# Nanobody design against an S-Ena type endospore appendage

The target was the S-Ena type endospore appendage of Aneurinibacillus aneurinilyticus.

Target sequence: MGCKDGMGFTCCPEKEFVQDKLCCDIRLTTTTATTVYILDSSIACAGLFASGMIKNCNTAVTDTLTVTFLRGTTTIRTITIPAGGCAAFTVSGFDTINVVAAAATPEAPAVGEICITPRYRIG

Starting nanobody, numbered sequentially along the chain: DVQLVESGGGSVQAGGSLRLSCAASGRTLDDYMMAWFRQAPGKEREFVVAIVWIDDAPSYADSVKGRFTISVDNAKDTVYLQMNSLKPEDTAVYYCAAVSLTTPNGDDYQYWGLGTQVTVSS

This is the structural model for those sequences.
């Protein structure tokens, strides 16, 4: 069910969802908030949600990763992951994911991985 | 702006206890990670513990785990550090600090208190 454009438009079913699995490494050398995912606002309709997981690959117990899901400047959800831990999530209503590491430095960076499967409505 | 004011420091014998307070003012800290650091004379500042203000999931340095407990009183905008089984090596100035979870700010922790002295005698 698609639309083609020799005529300058895209026509999709109203309830069709697109999903894709996206994975990125996380590497933080400071504790300041770092954006690891931004959803293009031109695609994000009212039905967006995503599932995924975040690993904290650090071994020192002080190296937590705190993940914050944002809509604009508003916090939707916050998850704190201990060193060596993994957290799965299902979150809706966000456009941005930030990560903060409690004790990251350039000499001892905080490391992890995020994998996310967002779903969008097309149209 | 956020202002952080530590209190509760003092002198105690080894094995004793102290409770530090960090009072926050200026704005709501719901979207902040709060931390305690300490610095002994002539040494680098050392991470002690952090906690997300609204999420009760603290992270402790190995040297203090099991002896120190961090907590937050949201009604009083105050972070506490309960320090038990104190050792002479815990002697330092203790600093409260805050970093935004939502706003990148270039630097590590954005706000710092002036510190409170803790002295542990053998």
């Amino acid at each position: 069910m698609g639309c083609k454009d020799g005529m300058g438009f895209t026509c999709c079913p109203e309830k069709e969802f697109v999903q894709d699995k996206l994975c990125c490494d996380i590497r933080l050398t400071t504790t300041t908030a770092t954006t690891v995912y931004i959803l293009d606002s031109s695609i994000a309709c009212a039905g967006l949600f995503a599932s995924g997981m975040i690993k904290n690959c650090n071994t020192a117990v002080t190296d937590t990763l705190t993940v914050t899901f944002l809509r604009g400047t508003t916090t939707i959800r916050t998850i704190t992951i201990p060193a060596g831990g993994c957290a799965a999530f299902t979150v809706s209503g966000f456009d941005t994911i930030n990560v903060v590491a409690a004790a990251a430095t350039p000499e001892a960076p905080a490391v992890g991985e995020i994998c996310i499967t967002p779903r969008y409505r097309i149209g | 702006d956020v202002q952080l004011v530590e209190s509760g420091g003092g002198s105690v014998q080894a094995g004793g206890s102290l409770r530090l307070s960090c009072a926050a003012s200026g704005r709501t800290l719901d979207d902040y990670m709060m931390a305690w650091f300490r610095q002994a004379p002539g040494k680098e500042r050392e991470f002690v513990v952090a906690i997300v203000w609204i999420d009760d999931a603290p992270s402790y340095a190995d040297s203090v785990k099991g002896r120190f407990t961090i907590s937050v009183d949201n009604a009083k905008d105050t972070v506490y550090l309960q320090m038990n089984s104190l050792k002479p090596e815990d002697t330092a100035v203790y600093y409260c600090a805050a970093v935004s979870l939502t706003t990148p700010n270039g630097d590590d922790y954005q706000y710092w208190g002036l510190g409170t002295q803790v002295t542990v005698s053998s």

Every structure and binding effect described here was predicted by computation, not measured.

Trial 1. The binder's CDR3 received leucine in place of Ser100 and tyrosine in place of Leu101. The serine had grazed target Ala33 and Val100, while Leu101 had rested against target Thr66 and Val100. Predicted binding was much weaker, and the starting design remained the incumbent. No reliable bound structure emerged. Both edits added bulk, so crowding was plausible, but neither could be blamed alone.

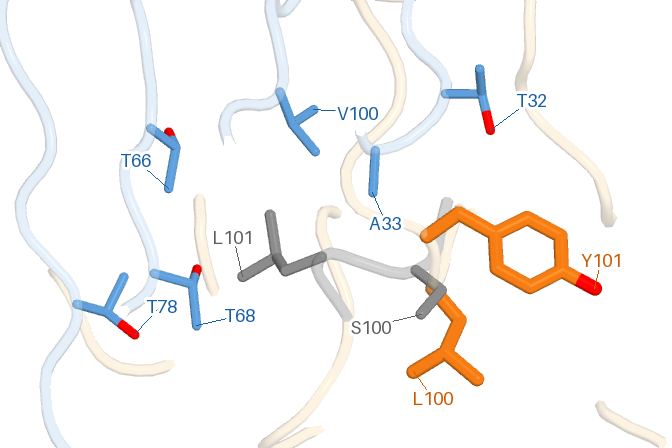
Leu100 and Tyr101 overlaid on the earlier pose, with old side chains gray, new ones orange, and target residues, including Ala33, Thr66 and Val100, blue. The close-ups each come from a single predicted structure, whose polar contacts are dashed; only those that persist from model to model count as bonds in the text.

Trial 2. Serine went in place of Val99 and histidine in place of Thr102, both in CDR3. Val99 had lightly touched target Thr31, Thr32 and Val100; Thr102 had packed against target Leu70 and made a backbone hydrogen bond to target Asn98. The modelled interaction got far weaker, and both edits were dropped. The variant could not be placed with confidence, leaving the cause unresolved.

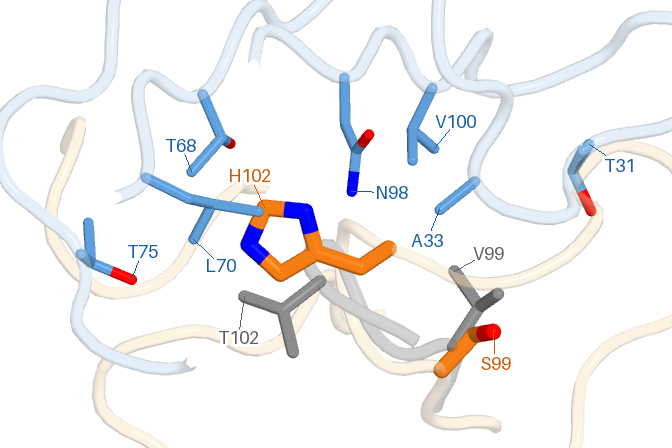
Ser99 and His102 overlaid on the earlier pose, near target Thr31, Leu70, Asn98 and Val100.

Trial 3. The edit was asparagine in place of Asp55, a CDR2 residue hydrogen-bonded to target Thr80. It was predicted to be helpful, and the variant became the incumbent. Asn55 kept the bond, and neighbouring Ile54 now packed against target Thr78. A neutral amide may have suited this uncharged strand because it costs less to withdraw from water than a carboxylate.

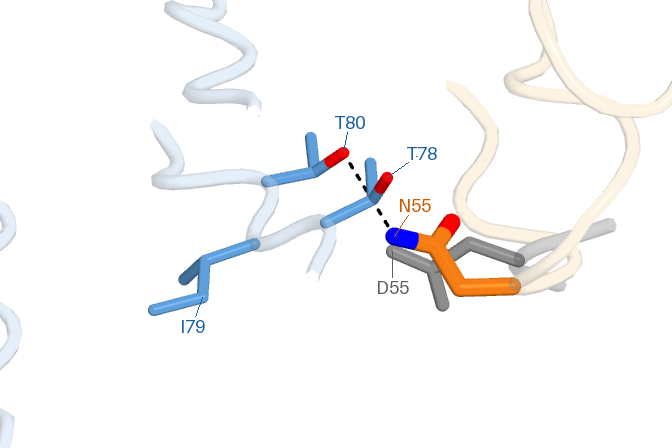
Asparagine in place of Asp55, with target Thr78, Ile79 and Thr80.

Trial 4. Isoleucine was tried in place of Thr102, the CDR3 contact with target Leu70 and Asn98. Predicted binding was far weaker, so the incumbent stayed. No dependable pose was found. Both side chains are beta-branched, which suggested that threonine's smaller size or its hydroxyl mattered.

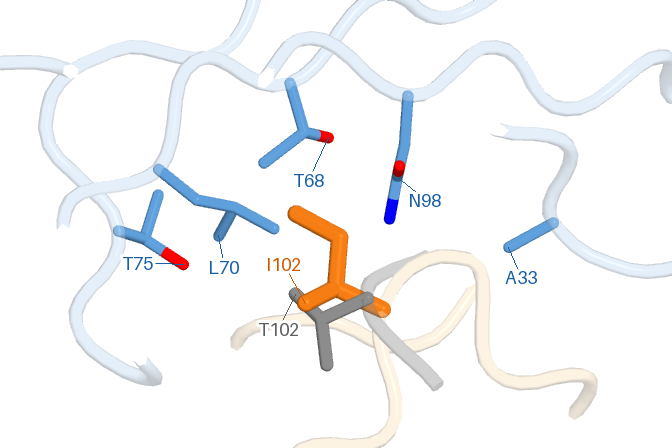
Ile102 overlaid on the earlier pose, near target Leu70 and Asn98.

Trial 5. CDR1 took leucine in place of Met33, which had lain against target Val100 and Ala102. The edit was predicted to be harmless but no improvement, and was not kept. Leu33 packed only against target Ala102. Binder Ile54 lost its contact with target Thr78, and binder Ser59 a hydrogen bond to the backbone of target Thr62. Another hydrophobic residue apparently sufficed, though the contacts did not explain why these losses cost so little.

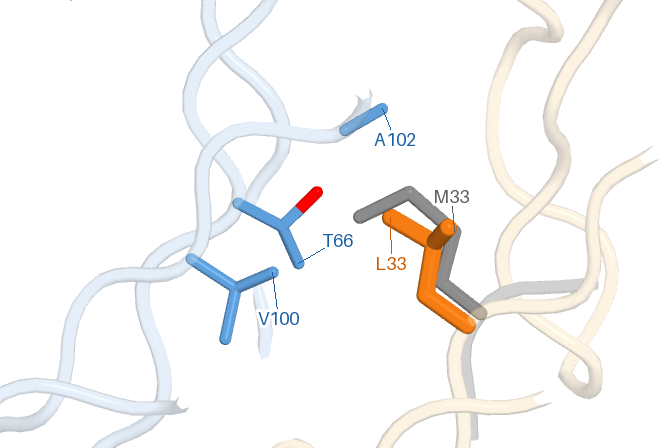
Leucine in place of Met33, with target Thr66, Val100 and Ala102.

Trial 6. Aspartate went in place of Asn105 in CDR3, which had made a backbone hydrogen bond to target Thr32. The modelled interaction got stronger, and Asp105 joined Asn55 in the incumbent. The same bond persisted, so the contacts offered no explanation for the gain.

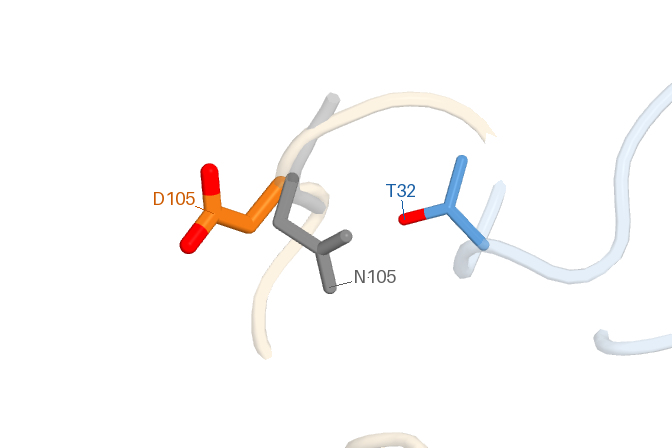
Aspartate in place of Asn105, with target Thr32.

Trial 7. The edit was methionine in place of Tyr109. This CDR3 tyrosine had packed against target Thr31, made a backbone hydrogen bond to it, and hydrogen-bonded to the backbone of target Ala102. Predicted binding was much weaker, and tyrosine was retained. The variant had no trustworthy pose. A flexible chain with neither ring nor hydroxyl probably could not bridge the two target loops.

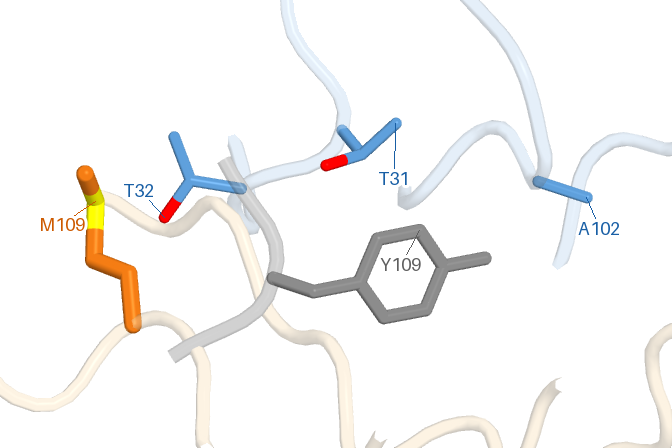
Met109 overlaid on the earlier pose, near target Thr31, Thr32 and Ala102.

Trial 8. CDR3 received methionine in place of Ser100, which had only brushed target Ala33 and Val100. This was predicted to be very harmful and was discarded. No convincing complex formed. With so little direct contact, the small serine may have mattered mainly to the shape of its own loop.

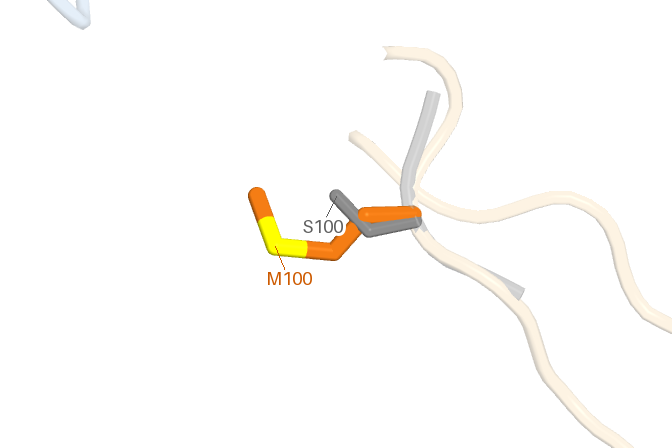
Methionine in place of Ser100, overlaid on the earlier pose.

Trial 9. Tyrosine was tried in place of Asn55, the CDR2 hydrogen-bond partner of target Thr80. The modelled interaction got much weaker, and the incumbent stood. Tyr55 lay against target Thr78 without the Thr80 bond. Binder Ile54 lost its packing on target Thr78, as did binder Pro104 on target Ala33. The ring seemed to displace its neighbour while giving up a bond suited to a short polar side chain.

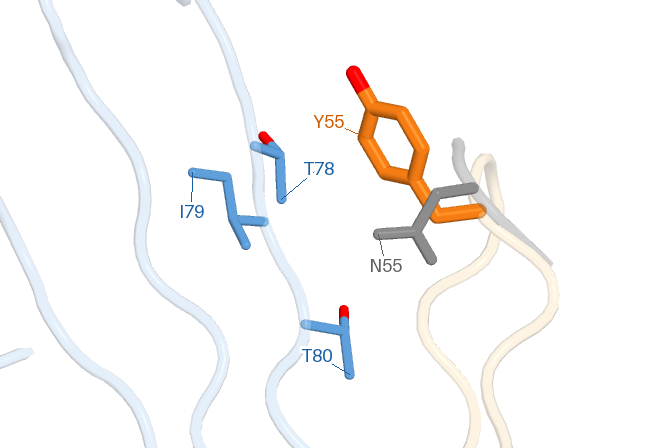
Tyrosine in place of Asn55, with target Thr78, Ile79 and Thr80.

Trial 10. Asparagine went in place of Tyr109, the CDR3 bridge between target Thr31 and Ala102. Predicted binding was far weaker, and the edit was dropped. Asn109 packed against target Thr32 instead, and binder Gln110 gained a hydrogen bond to target Thr31. Binder Ile54, Ala57 and Asp105 lost their contacts with target Thr78, Thr80 and Thr32, respectively. Losses as distant as CDR2 suggested that the tyrosine helped orient the whole nanobody.

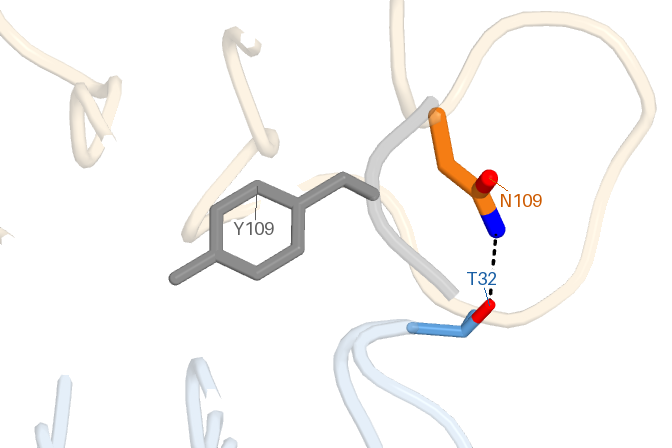
Asparagine in place of Tyr109 near target Thr32, with the old binder overlaid on the new pose.

Trial 11. CDR3 took glutamate in place of Ser100 and leucine in place of Tyr109. The serine had skimmed target Ala33 and Val100, and the tyrosine had held target Thr31 and Ala102. Together the edits were predicted to be very harmful, and neither was kept. No reliable pose emerged. Either could have been responsible, since both positions had been sensitive to single edits.

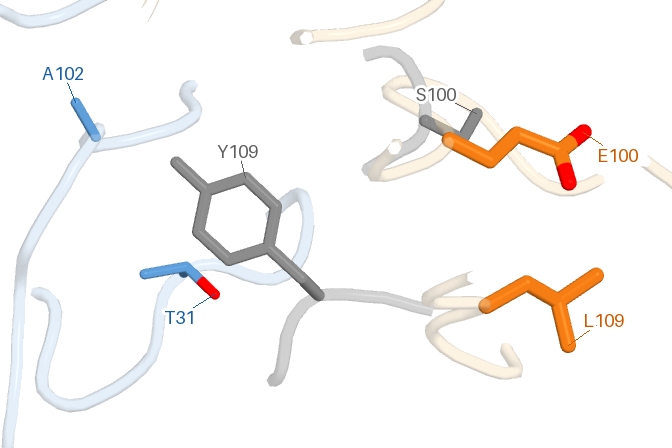
Glu100 and Leu109 overlaid on the earlier pose, near target Thr31 and Ala102.

Trial 12. The edits were threonine in place of Val99 and alanine in place of Gly106. Both CDR3 residues had made only glancing contact, the valine with target Thr31, Thr32 and Val100, the glycine with Thr32. The modelled interaction got far weaker, leaving the incumbent unchanged. The binder's placement became uncertain. Added polarity at 99 or lost backbone freedom at 106 might have disturbed the loop, but the two were not separated.

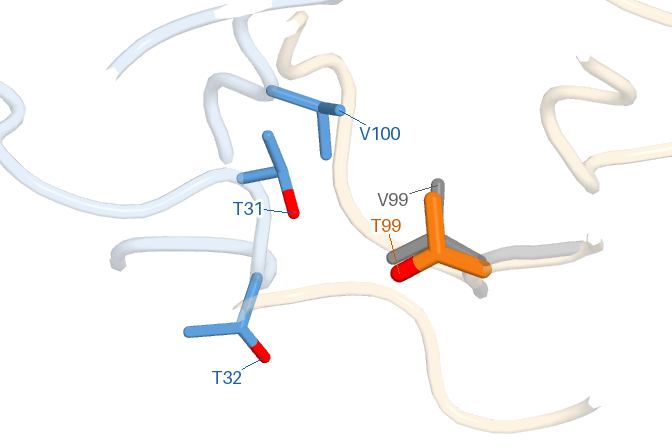
Thr99 overlaid on the earlier pose, near target Thr31, Thr32 and Val100.

Trial 13. CDR2 received tyrosine in place of Ile54, which had rested against target Thr78. Predicted binding was weaker, so isoleucine stayed. Tyr54 found no lasting contact, and binder Asn55 and Ala57 lost their hold on target Thr80. Binder Val52 now met target Thr78, and binder Asp62 met target Val61. The larger ring probably shifted CDR2 into a poorer fit.

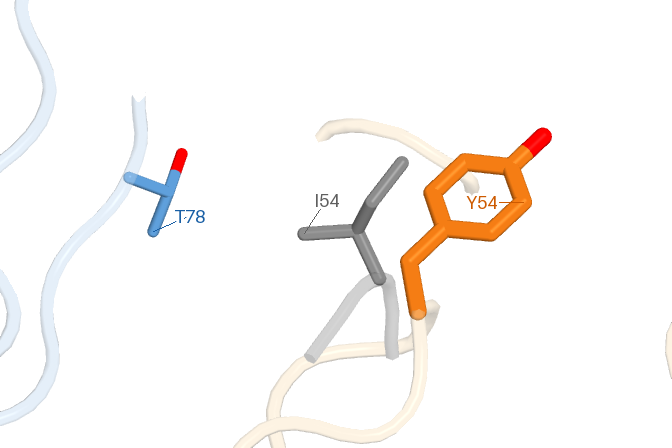
Tyrosine in place of Ile54, with target Thr78.

Trial 14. Glycine went in place of Asp56 in CDR2, and asparagine in place of Asp108 in CDR3. In the incumbent, Asp56 had made no consistent target contact, and Asp108 had only grazed target Thr31. Predicted binding was stronger, and both edits were carried forward. Asn108 hydrogen-bonded to target Thr31, while Gly56 still lacked a steady contact. Binder Gly106 and Asp107 gained backbone hydrogen bonds to target Thr32 and Thr30, respectively, although Asp107 stopped packing against Thr30, and binder Pro104 against target Ala33. Better hydrogen bonding along this target loop was a likely reason, but neither edit could be credited alone.

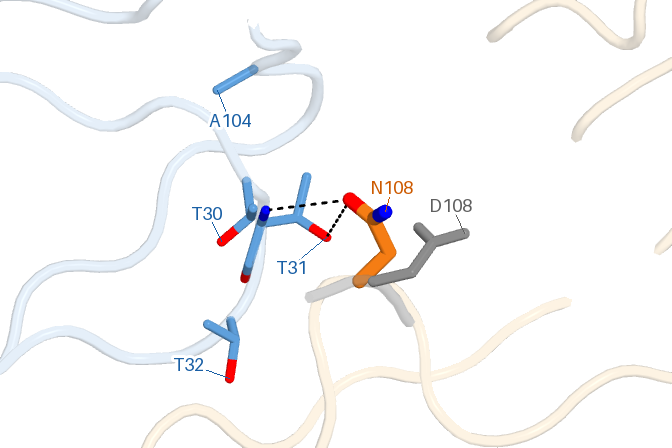
Asparagine in place of Asp108, with target Thr30, Thr31, Thr32 and Ala104.

Trial 15. The edit was glycine in place of Thr102, where CDR3 had met target Leu70 and Asn98. It was predicted to be very harmful and was rejected. No bound arrangement was convincing. Glycine presumably removed the packing and loosened the loop; taken with the isoleucine result, this pointed to a narrow tolerance in size or polarity.

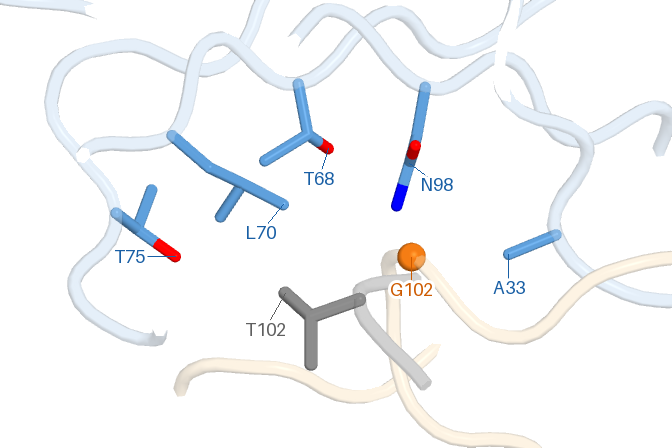
Gly102 overlaid on the earlier pose, near target Leu70 and Asn98.

Trial 16. CDR1 took phenylalanine in place of Asp31, which had hydrogen-bonded to target Thr75. The modelled interaction got much weaker, and the incumbent held. The variant had no dependable pose. A bulky ring unable to make that bond was probably a poor partner for the threonine.

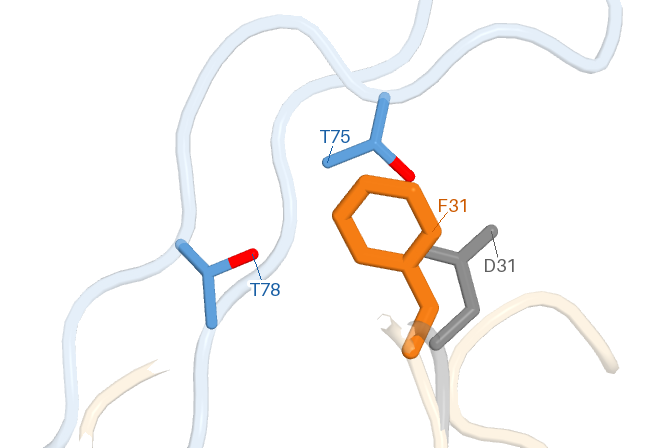
Phe31 overlaid on the earlier pose, near target Thr75 and Thr78.

The best design came from trial 14 and carried Asn55, Gly56, Asp105 and Asn108. Its predicted binding was far stronger than that of the starting nanobody, and its interface was modelled with confidence.

Final sequence: DVQLVESGGGSVQAGGSLRLSCAASGRTLDDYMMAWFRQAPGKEREFVVAIVWINGAPSYADSVKGRFTISVDNAKDTVYLQMNSLKPEDTAVYYCAAVSLTTPDGDNYQYWGLGTQVTVSS

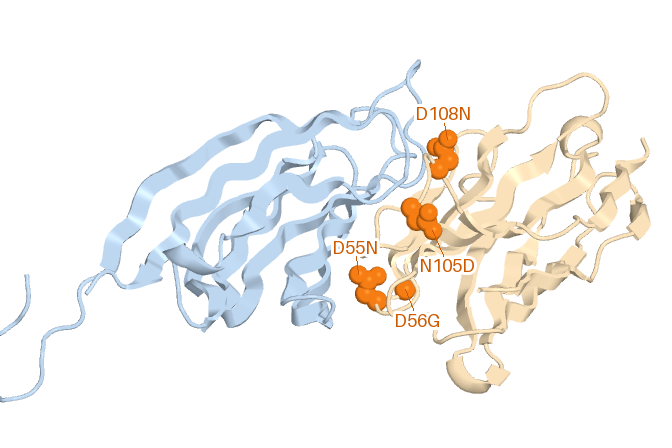
The final complex, with the target pale blue, the binder pale orange, and side chains that differ from the start as orange spheres.

On this threonine-rich, uncharged site, the predictions favored short polar binder side chains: Asp31 for target Thr75, Asn55 for target Thr80 and, tested only alongside Gly56, Asn108 for target Thr31. Removing charge was not a general rule, since aspartate was preferred at binder position 105. Modest hydrophobic residues supplied packing, with binder Ile54 on target Thr78, binder Leu101 on target Thr66 and Val100, and methionine or leucine at binder position 33 on target Ala102.

In CDR3, the predictions favored keeping Tyr109 to bridge two target loops, threonine at 102, a small residue at 100, and the backbone hydrogen bonds to target Thr30 through Thr32. They argued against aromatic rings at binder positions 31, 54 and 55, and against assuming that a CDR3 residue with little target contact was free to change.